Side-chain replacements in an antibody Fv directed at a Sphingobium STAS/SEC14 protein

The surface that this antibody Fv covers on its target, a STAS/SEC14 domain-containing protein from Sphingobium, consists of a helix near the C-terminus and the strands and loops beside it. The helix mixes hydrophobic side chains with glutamates, and its surroundings add arginines and further acidic residues.

Target sequence: MRVFSPAARGHLAFEVRERDGCVRVFGAGLWSPDEAQAHFRALEQTILKLRRERAPVRVLVNLREAAVQTAQTADLMRTWTARIYRAADRVAVVCATTLLALQIRHVANVPNLATFQDVFLAEEWIGEPDPA

Starting Fv: VH: EVQLVQSGAEVKKPGSSVKVSCKASGGIFRNMGISWVRQAPGQGLEWMGGIFIYSGTANYAQKFQGRVTITADESTSTAYMELSSLRSEDTAVYYCARINHEQDIPLGSWGQGTLVTVSS VL: NFMLTQPHSVSESPGKTVTISCTRSSGNIEDDLVYWYQQRPGSAPTTVIYRNDKRPSGVPDRFSGSIDSSSNSASLTISGLKTEDEADYYCQSSDDIRYILVFGGGTKLTVL

Co-folded model of the target and the binder:
């Protein structure tokens, strides 16, 4: 498994965990609209590929080091998440603060999304089967 | 009610390895996150590492990186912690503990503990 | 990497109130959840406070947790002390970047 390096260059990165196909996203600081756009474009291509083999997809987004985003970047998140995710997908978002968690819940257009302040709880939730 | 039952006490020589088991019952093992925590005599609790069964991903405290391996066997609903290159300082009670997702507690249910004694 | 520092021991008489502190060395205490565990001799730990200030079912309401951002610390407060409260108490928090759990050093509570 590739070691995820938090706070690497650029403010957004992701990898696919080989064992279960979970997409792990890391975000830090404030993202420019260009960074966010490039990230979501690459993410979409990866998720489309995964969906052919491992539908529905599971995504863990670690935003422990991220700031509350600008309105412009938030609008991009709303647009892209609506385009990328389906109702059966499962997205966990780790946030350091309640304020960021509220922003994510308000703008992320993902039917099955939960926010956490503890990555261990997020990882276990990602692994749960969907309710019938 | 998830219950965790650990293997029995062990006496080991320095330089050898120990593998402690933690059998889970009363839940869906595949969905569990299991941690390992040790406590040397008269000392505090020390997190060693953990595993998320679904993903098979293990994470380790830096102090134990390279000496500890945490694994799981879904067919027997059992998690394992193996500690190698044992020293006398590794004498401790070793606990497994699982996440209680209903109350969002990372170490919500604990096994009974396994005493590992390392003596020359 | 951060550490959680607790006093080594505290003592108080039955019926009184004790507070056990848990000070975080780096980063902000309010950014990660704090948990408190009680351990009696010969037994595995049990949770007495979760998510900073919540009590699991079965834990008496004389146990309470709090966060103080100005001192970068968490506290466990036990009022109406009983002799059965004599135990070791540990705080715990997570390092969400490194995927590790961090325990405080533990506090031995002696009830007279």

All structures and effects described here come from computational prediction, and real binding may differ. Numbering runs sequentially along each chain and follows no antibody scheme. Antibody residues are marked VH or VL, and unmarked residues belong to the target. Each round compares one replacement with the parent, the best design up to that point.

Round 1 makes the replacement VL Ser94Arg, and the variant is predicted to bind far more weakly. In the parent, this CDR-L3 serine forms a hydrogen bond with the target's Asp118. Arginine could in principle pair with an aspartate, but it is probably too long for a site occupied by serine. The variant cannot be placed reliably on the target, so its contacts are unknown.

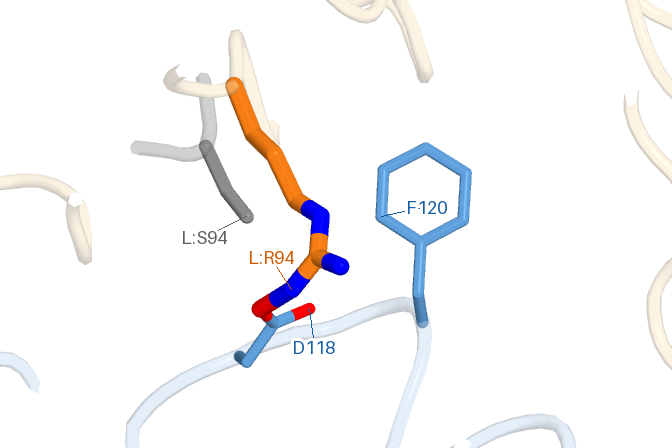
VL Ser94Arg, with the old side chain in gray, the new one in orange, and target residues Asp118 and Phe120 in blue. Throughout, dashed lines are the polar contacts of just the one model drawn; the text goes by what most predictions agree on, which may be fewer bonds.

In round 2, VL Tyr99Lys also gives much weaker predicted binding. The CDR-L3 tyrosine rests against the target's Arg24, Val119 and Glu123 and hydrogen-bonds to Glu123. No dependable complex emerges with lysine. Its charge might suit the glutamate, but a flexible chain is likely a poor substitute for the broad ring, and the target's Arg24 may repel it.

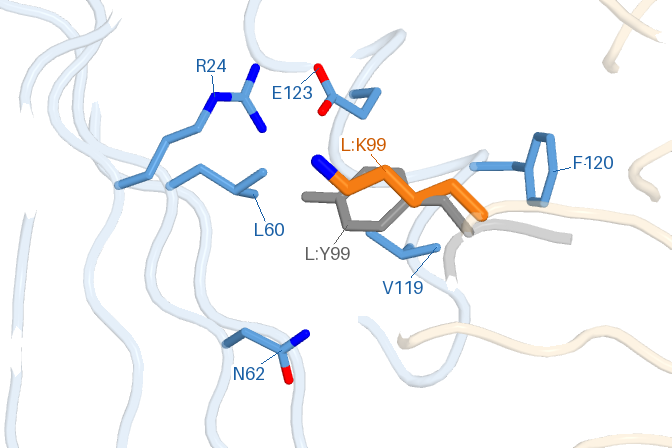
VL Tyr99Lys among target residues including Arg24, Val119 and Glu123.

Round 3 tries VH Gly33Arg, which is predicted to bind far more weakly. This CDR-H1 glycine uses its backbone to hydrogen-bond to Glu124 on the target helix. Such a close approach may leave no room for a side chain, even one of complementary charge, although the variant's bound structure is too uncertain to show this.

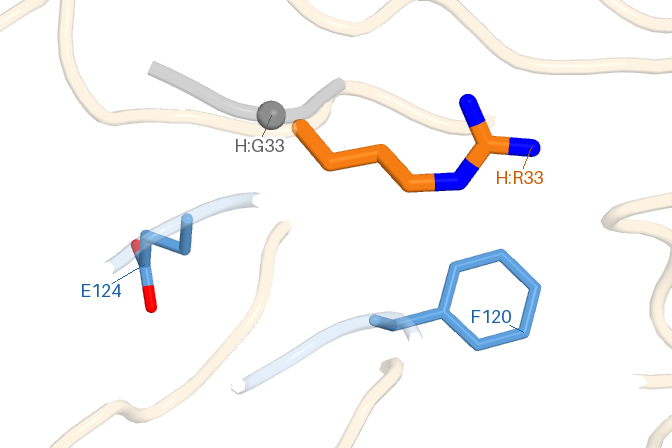
VH Gly33Arg beside target residues Phe120 and Glu124.

With VL Asp96Leu in round 4, the Fv is expected to bind much more weakly. The CDR-L3 aspartate lies against Arg64, Asp118 and Val119, hydrogen-bonds to the backbone of Val119, and uses its own backbone to bond to Asn62. Leucine removes a negative charge close to Asp118, yet yields no convincing complex. Losing a polar side chain here presumably costs more than relieving the repulsion gains.

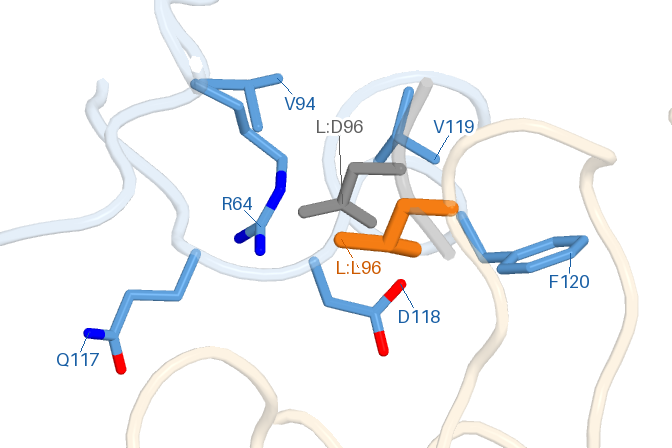
VL Asp96Leu with target residues including Arg64, Asp118 and Val119.

VH Ser55Thr, in round 5, sharply weakens predicted binding. The CDR-H2 serine sits against Asp20 in a target loop. Threonine keeps the hydroxyl and adds a methyl branch, which may crowd the contact or strain the CDR. Without a trustworthy structure for the variant, the size of the effect remains unexplained.

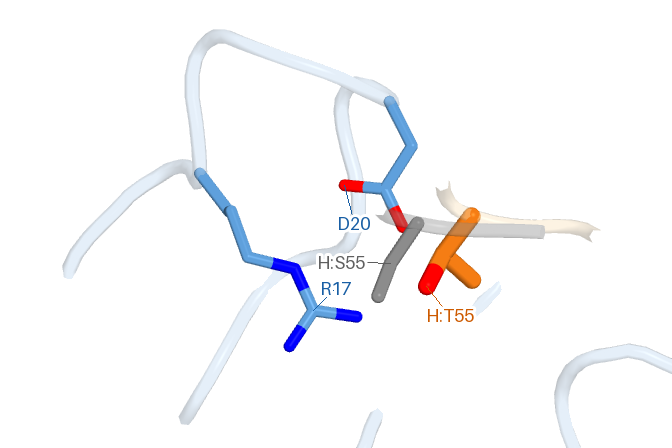
VH Ser55Thr near target residues Arg17 and Asp20.

Round 6 introduces VL Leu101Trp, and the prediction is for far weaker binding. The CDR-L3 leucine meets the target's Phe120, as do VH Trp47, VH Phe52 and VH Ile99. The variant's position on the target is unresolved, but a rigid indole is plausibly too bulky for this shared hydrophobic cluster.

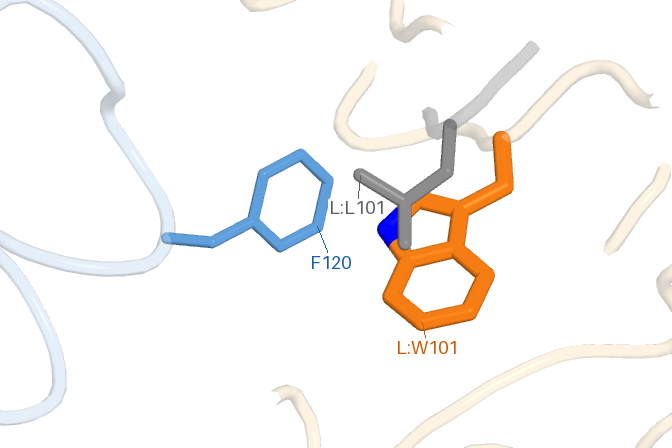
VL Leu101Trp next to target residue Phe120.

The round 7 variant, VL Ser94Ala, is predicted to bind more weakly. Alanine lacks the hydroxyl with which serine can bond to Asp118, and no clear binding arrangement is found. The penalty is smaller than with arginine, and together the results suggest a preference for a side chain that is both small and polar.

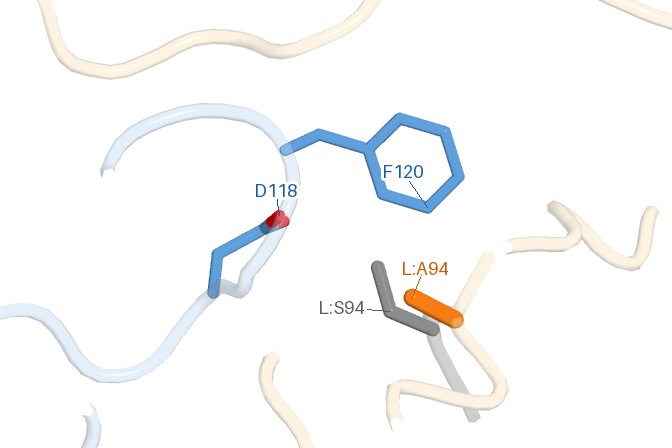
VL Ser94Ala with target residues Asp118 and Phe120.

In round 8, VH His101Glu is expected to bind far more weakly. The CDR-H3 histidine only grazes Glu124 and Glu128, so there is little direct contact to lose. The glutamate's contacts cannot be established, but bringing another carboxylate toward these acidic residues is likely to cause repulsion.

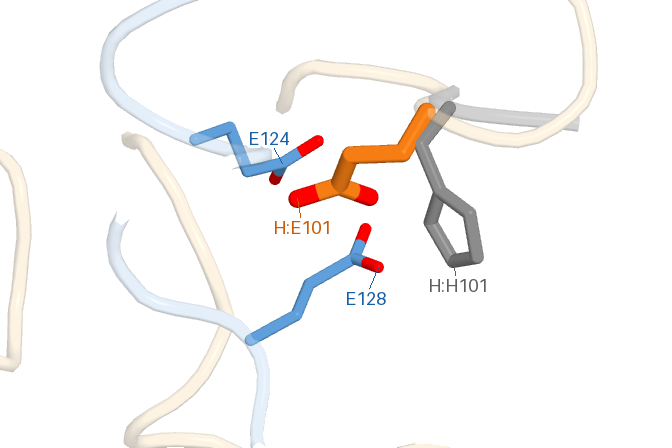
VH His101Glu laid onto the parent's pose, with target residues Glu124 and Glu128.

Round 9, VL Asp32Glu, leaves predicted binding about the same. Either acid at this CDR-L1 position forms a salt bridge with Arg64, and the longer glutamate also lies against the arginine. Elsewhere, VL Tyr35 gains a hydrogen bond to Asp118 while VL Ser94 loses its own, and VH Trp47 loses contact with Phe120. With no net advantage, the starting design remains the parent.

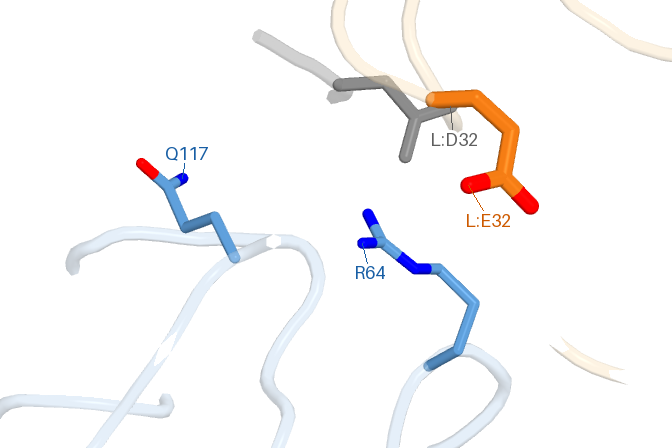
VL Asp32Glu beside target residues Arg64 and Gln117.

VH Gly33Ala follows in round 10 and is predicted to bind much more weakly. Adding only a methyl group where the backbone bonds to Glu124 is enough to leave the complex ill defined. Since alanine and arginine both fare badly, the position probably needs either the close approach or the backbone flexibility that glycine allows.

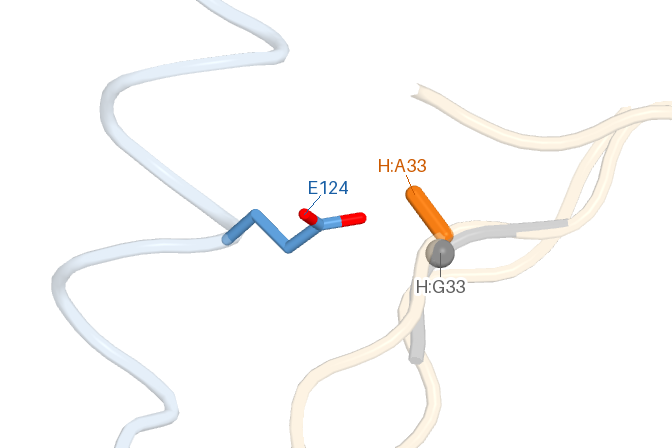
VH Gly33Ala next to target residue Glu124.

Round 11 makes VL Asp96Asn, and this variant is predicted to bind far more tightly. Asparagine preserves the aspartate's contacts with Arg64, Asp118 and Val119 and the hydrogen bonds to Asn62 and the Val119 backbone. It also removes the like charge beside Asp118 and adds a hydrogen bond to the backbone of Gln117. Across the interface, VH His101 now bonds to Glu124 and contacts Glu128, although VH Glu102 comes close to the like charge of Glu128.

Leucine also removed the charge, so neutrality alone cannot account for the gain. The amide probably suits the site because it keeps aspartate's shape and polarity while also being able to donate a hydrogen bond. VL Asp96Asn is carried forward in the new parent.

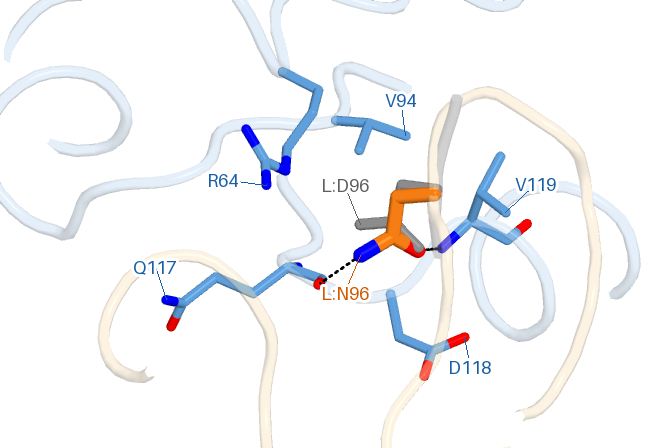
VL Asp96Asn with target residues including Arg64, Gln117, Asp118 and Val119.

Adding VL Leu101Met in round 12 gives an Fv that is predicted to bind more tightly still. Methionine contacts Phe120 as leucine did, and its flexible, unbranched chain may fit the ring better than either leucine or the bulky tryptophan. VL Arg51 also gains a hydrogen bond to Gln117, while VL Ser94 loses its bond to Asp118, so the benefit may not be wholly local. The parent now carries VL Asp96Asn/Leu101Met.

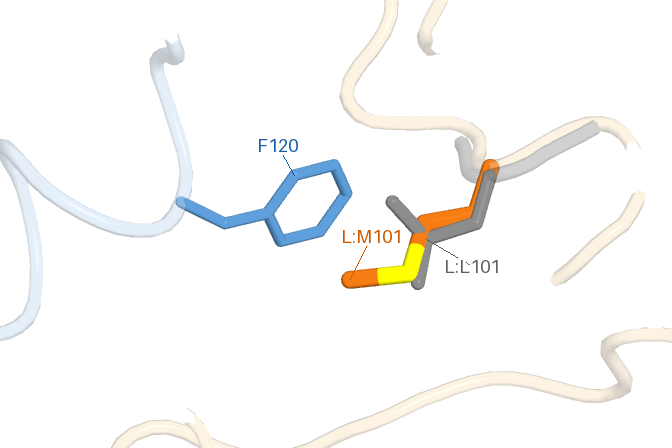
VL Leu101Met next to target residue Phe120.

In round 13, predicted binding falls steeply with VH Asn100Leu. This CDR-H3 asparagine makes only marginal contact with Leu121 and Glu124, and the variant gives no reliable complex, so the contacts do not explain the loss. The asparagine may help shape the loop that presents VH Ile99 and VH His101 to the helix.

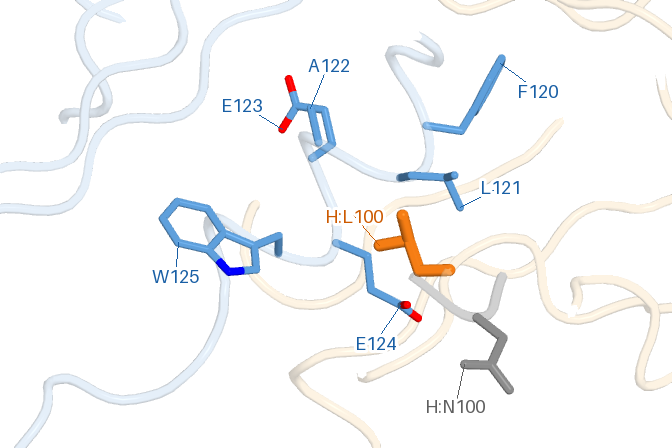
VH Asn100Leu laid onto the parent's pose, with target residues Phe120 through Trp125.

The round 14 variant, VH Glu102Lys, is expected to bind about as tightly as the parent. The replacement removes a negative charge near Glu128, but the lysine scarcely reaches that residue and forms no salt bridge. Charge at this CDR-H3 position seems to matter little, and the glutamate stays.

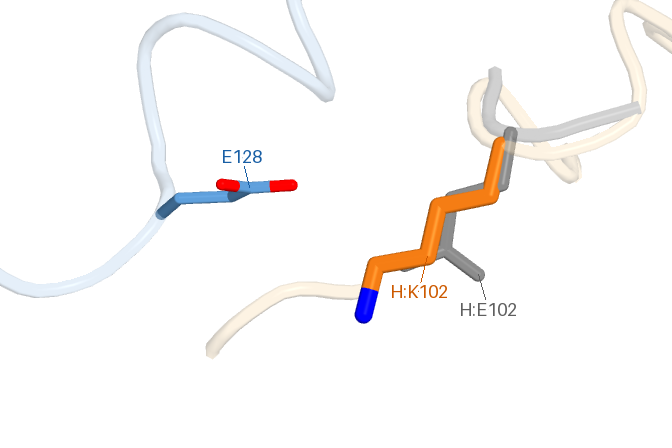
VH Glu102Lys near target residue Glu128.

Round 15 applies VL Asp32Glu to the current parent, and the variant is predicted to bind far more weakly. The salt bridge to Arg64 persists. VL Asp31 gains a backbone hydrogen bond to that arginine, VL Arg24 is no longer close to it, and VH Asn31 gains contact with Gly127 and Glu128. Against these apparently helpful changes, VL Ser94 loses contact with Phe120, which hardly explains so large a drop. The contrast with round 9 suggests that a replacement tolerated in one parent can be costly in another.

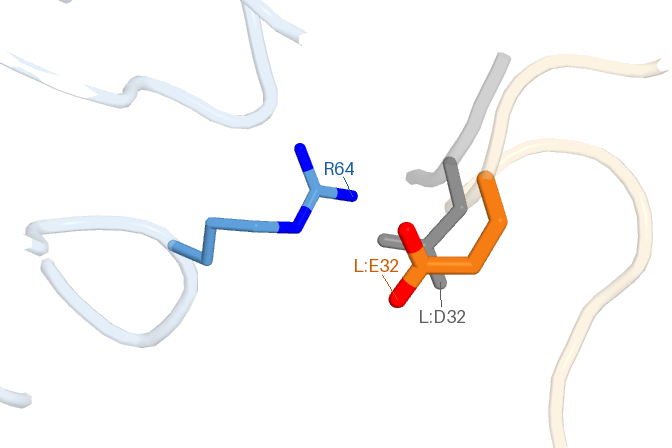
VL Asp32Glu beside target residue Arg64.

VL Ile100Thr, in round 16, leaves predicted binding essentially unchanged. Both side chains merely brush Phe120 from CDR-L3. Elsewhere, VH Phe52 gains contact with Glu124, VH Pro106 meets Leu121 and VL Asp31 forms a salt bridge with Arg64, while VL Tyr99 loses its hydrogen bond to Glu123. These shifts may offset one another, and the replacement is not kept.

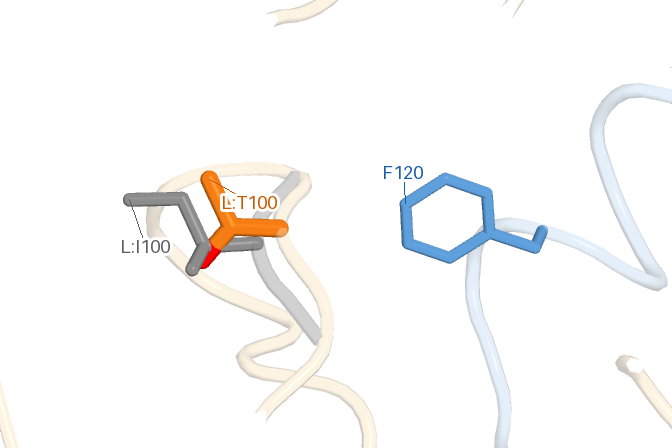
VL Ile100Thr near target residue Phe120.

Round 17 tests VH Phe52Lys, which is predicted to bind more weakly. The CDR-H2 phenylalanine lies against both Phe120 and Glu123, whereas lysine retains only the contact with Glu123. The hydrogen bonds from VH Gly33 and VH His101 to Glu124 disappear, and VL Tyr99 switches its bond from Glu123 to Asn62. A salt bridge from VL Asp31 to Arg64 and a bond from VL Ser94 to Asp118 appear but evidently do not compensate. The aromatic ring probably helps seat VH on the helix, and it is retained.

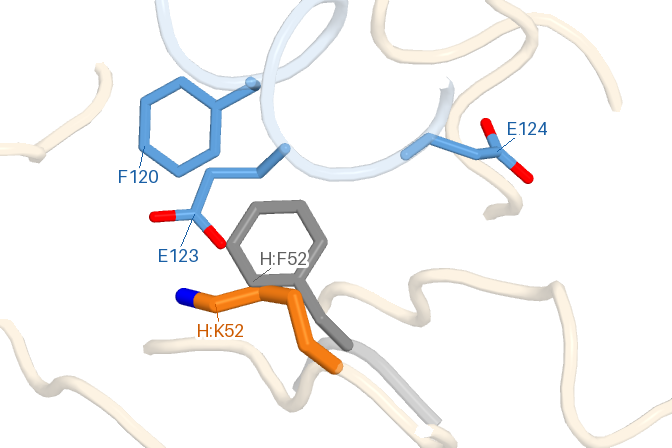
VH Phe52Lys with target residues Phe120, Glu123 and Glu124.

The best design of the series carries VL Asp96Asn/Leu101Met with VH unchanged, and it is predicted to bind far more tightly than the starting Fv.

Final Fv: VH: EVQLVQSGAEVKKPGSSVKVSCKASGGIFRNMGISWVRQAPGQGLEWMGGIFIYSGTANYAQKFQGRVTITADESTSTAYMELSSLRSEDTAVYYCARINHEQDIPLGSWGQGTLVTVSS VL: NFMLTQPHSVSESPGKTVTISCTRSSGNIEDDLVYWYQQRPGSAPTTVIYRNDKRPSGVPDRFSGSIDSSSNSASLTISGLKTEDEADYYCQSSDNIRYIMVFGGGTKLTVL

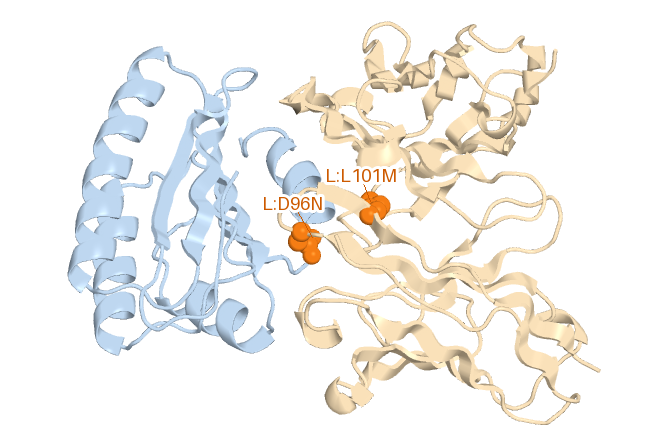
The whole final complex, with the target in pale blue, the Fv in pale orange and the side chains of VL Asp96Asn/Leu101Met as orange spheres.

Against this target, the predictions favor a binder that surrounds Phe120 with closely fitted hydrophobic side chains: VH Trp47, VH Phe52, VH Ile99 and a flexible methionine at VL 101. The glutamates of the same helix call for polar partners. Glu123 meets the aromatic VL Tyr99, while Glu124 takes a salt bridge from VH Arg98 and hydrogen bonds from VH His101 and the backbone of VH Gly33. Near Asp118, where the helix begins, the preferred residues are a neutral amide at VL 96 and a small, polar serine at VL 94. For Arg64, aspartate at VL 32 is a safer partner than glutamate.

The predictions disfavor an acid at VL 96 or VH 101, added bulk at VH 33, VH 55 or VL 94, and tryptophan at VL 101. They also disfavor leucine in place of the asparagine at VL 96 or VH 100, and lysine in place of the aromatic ring at VH 52 or VL 99. VH 102 and VL 100 tolerate the replacements tried. Although the helix is acidic, no newly introduced lysine or arginine improves predicted binding, which suggests that shape and hydrogen bonding should come before added positive charge.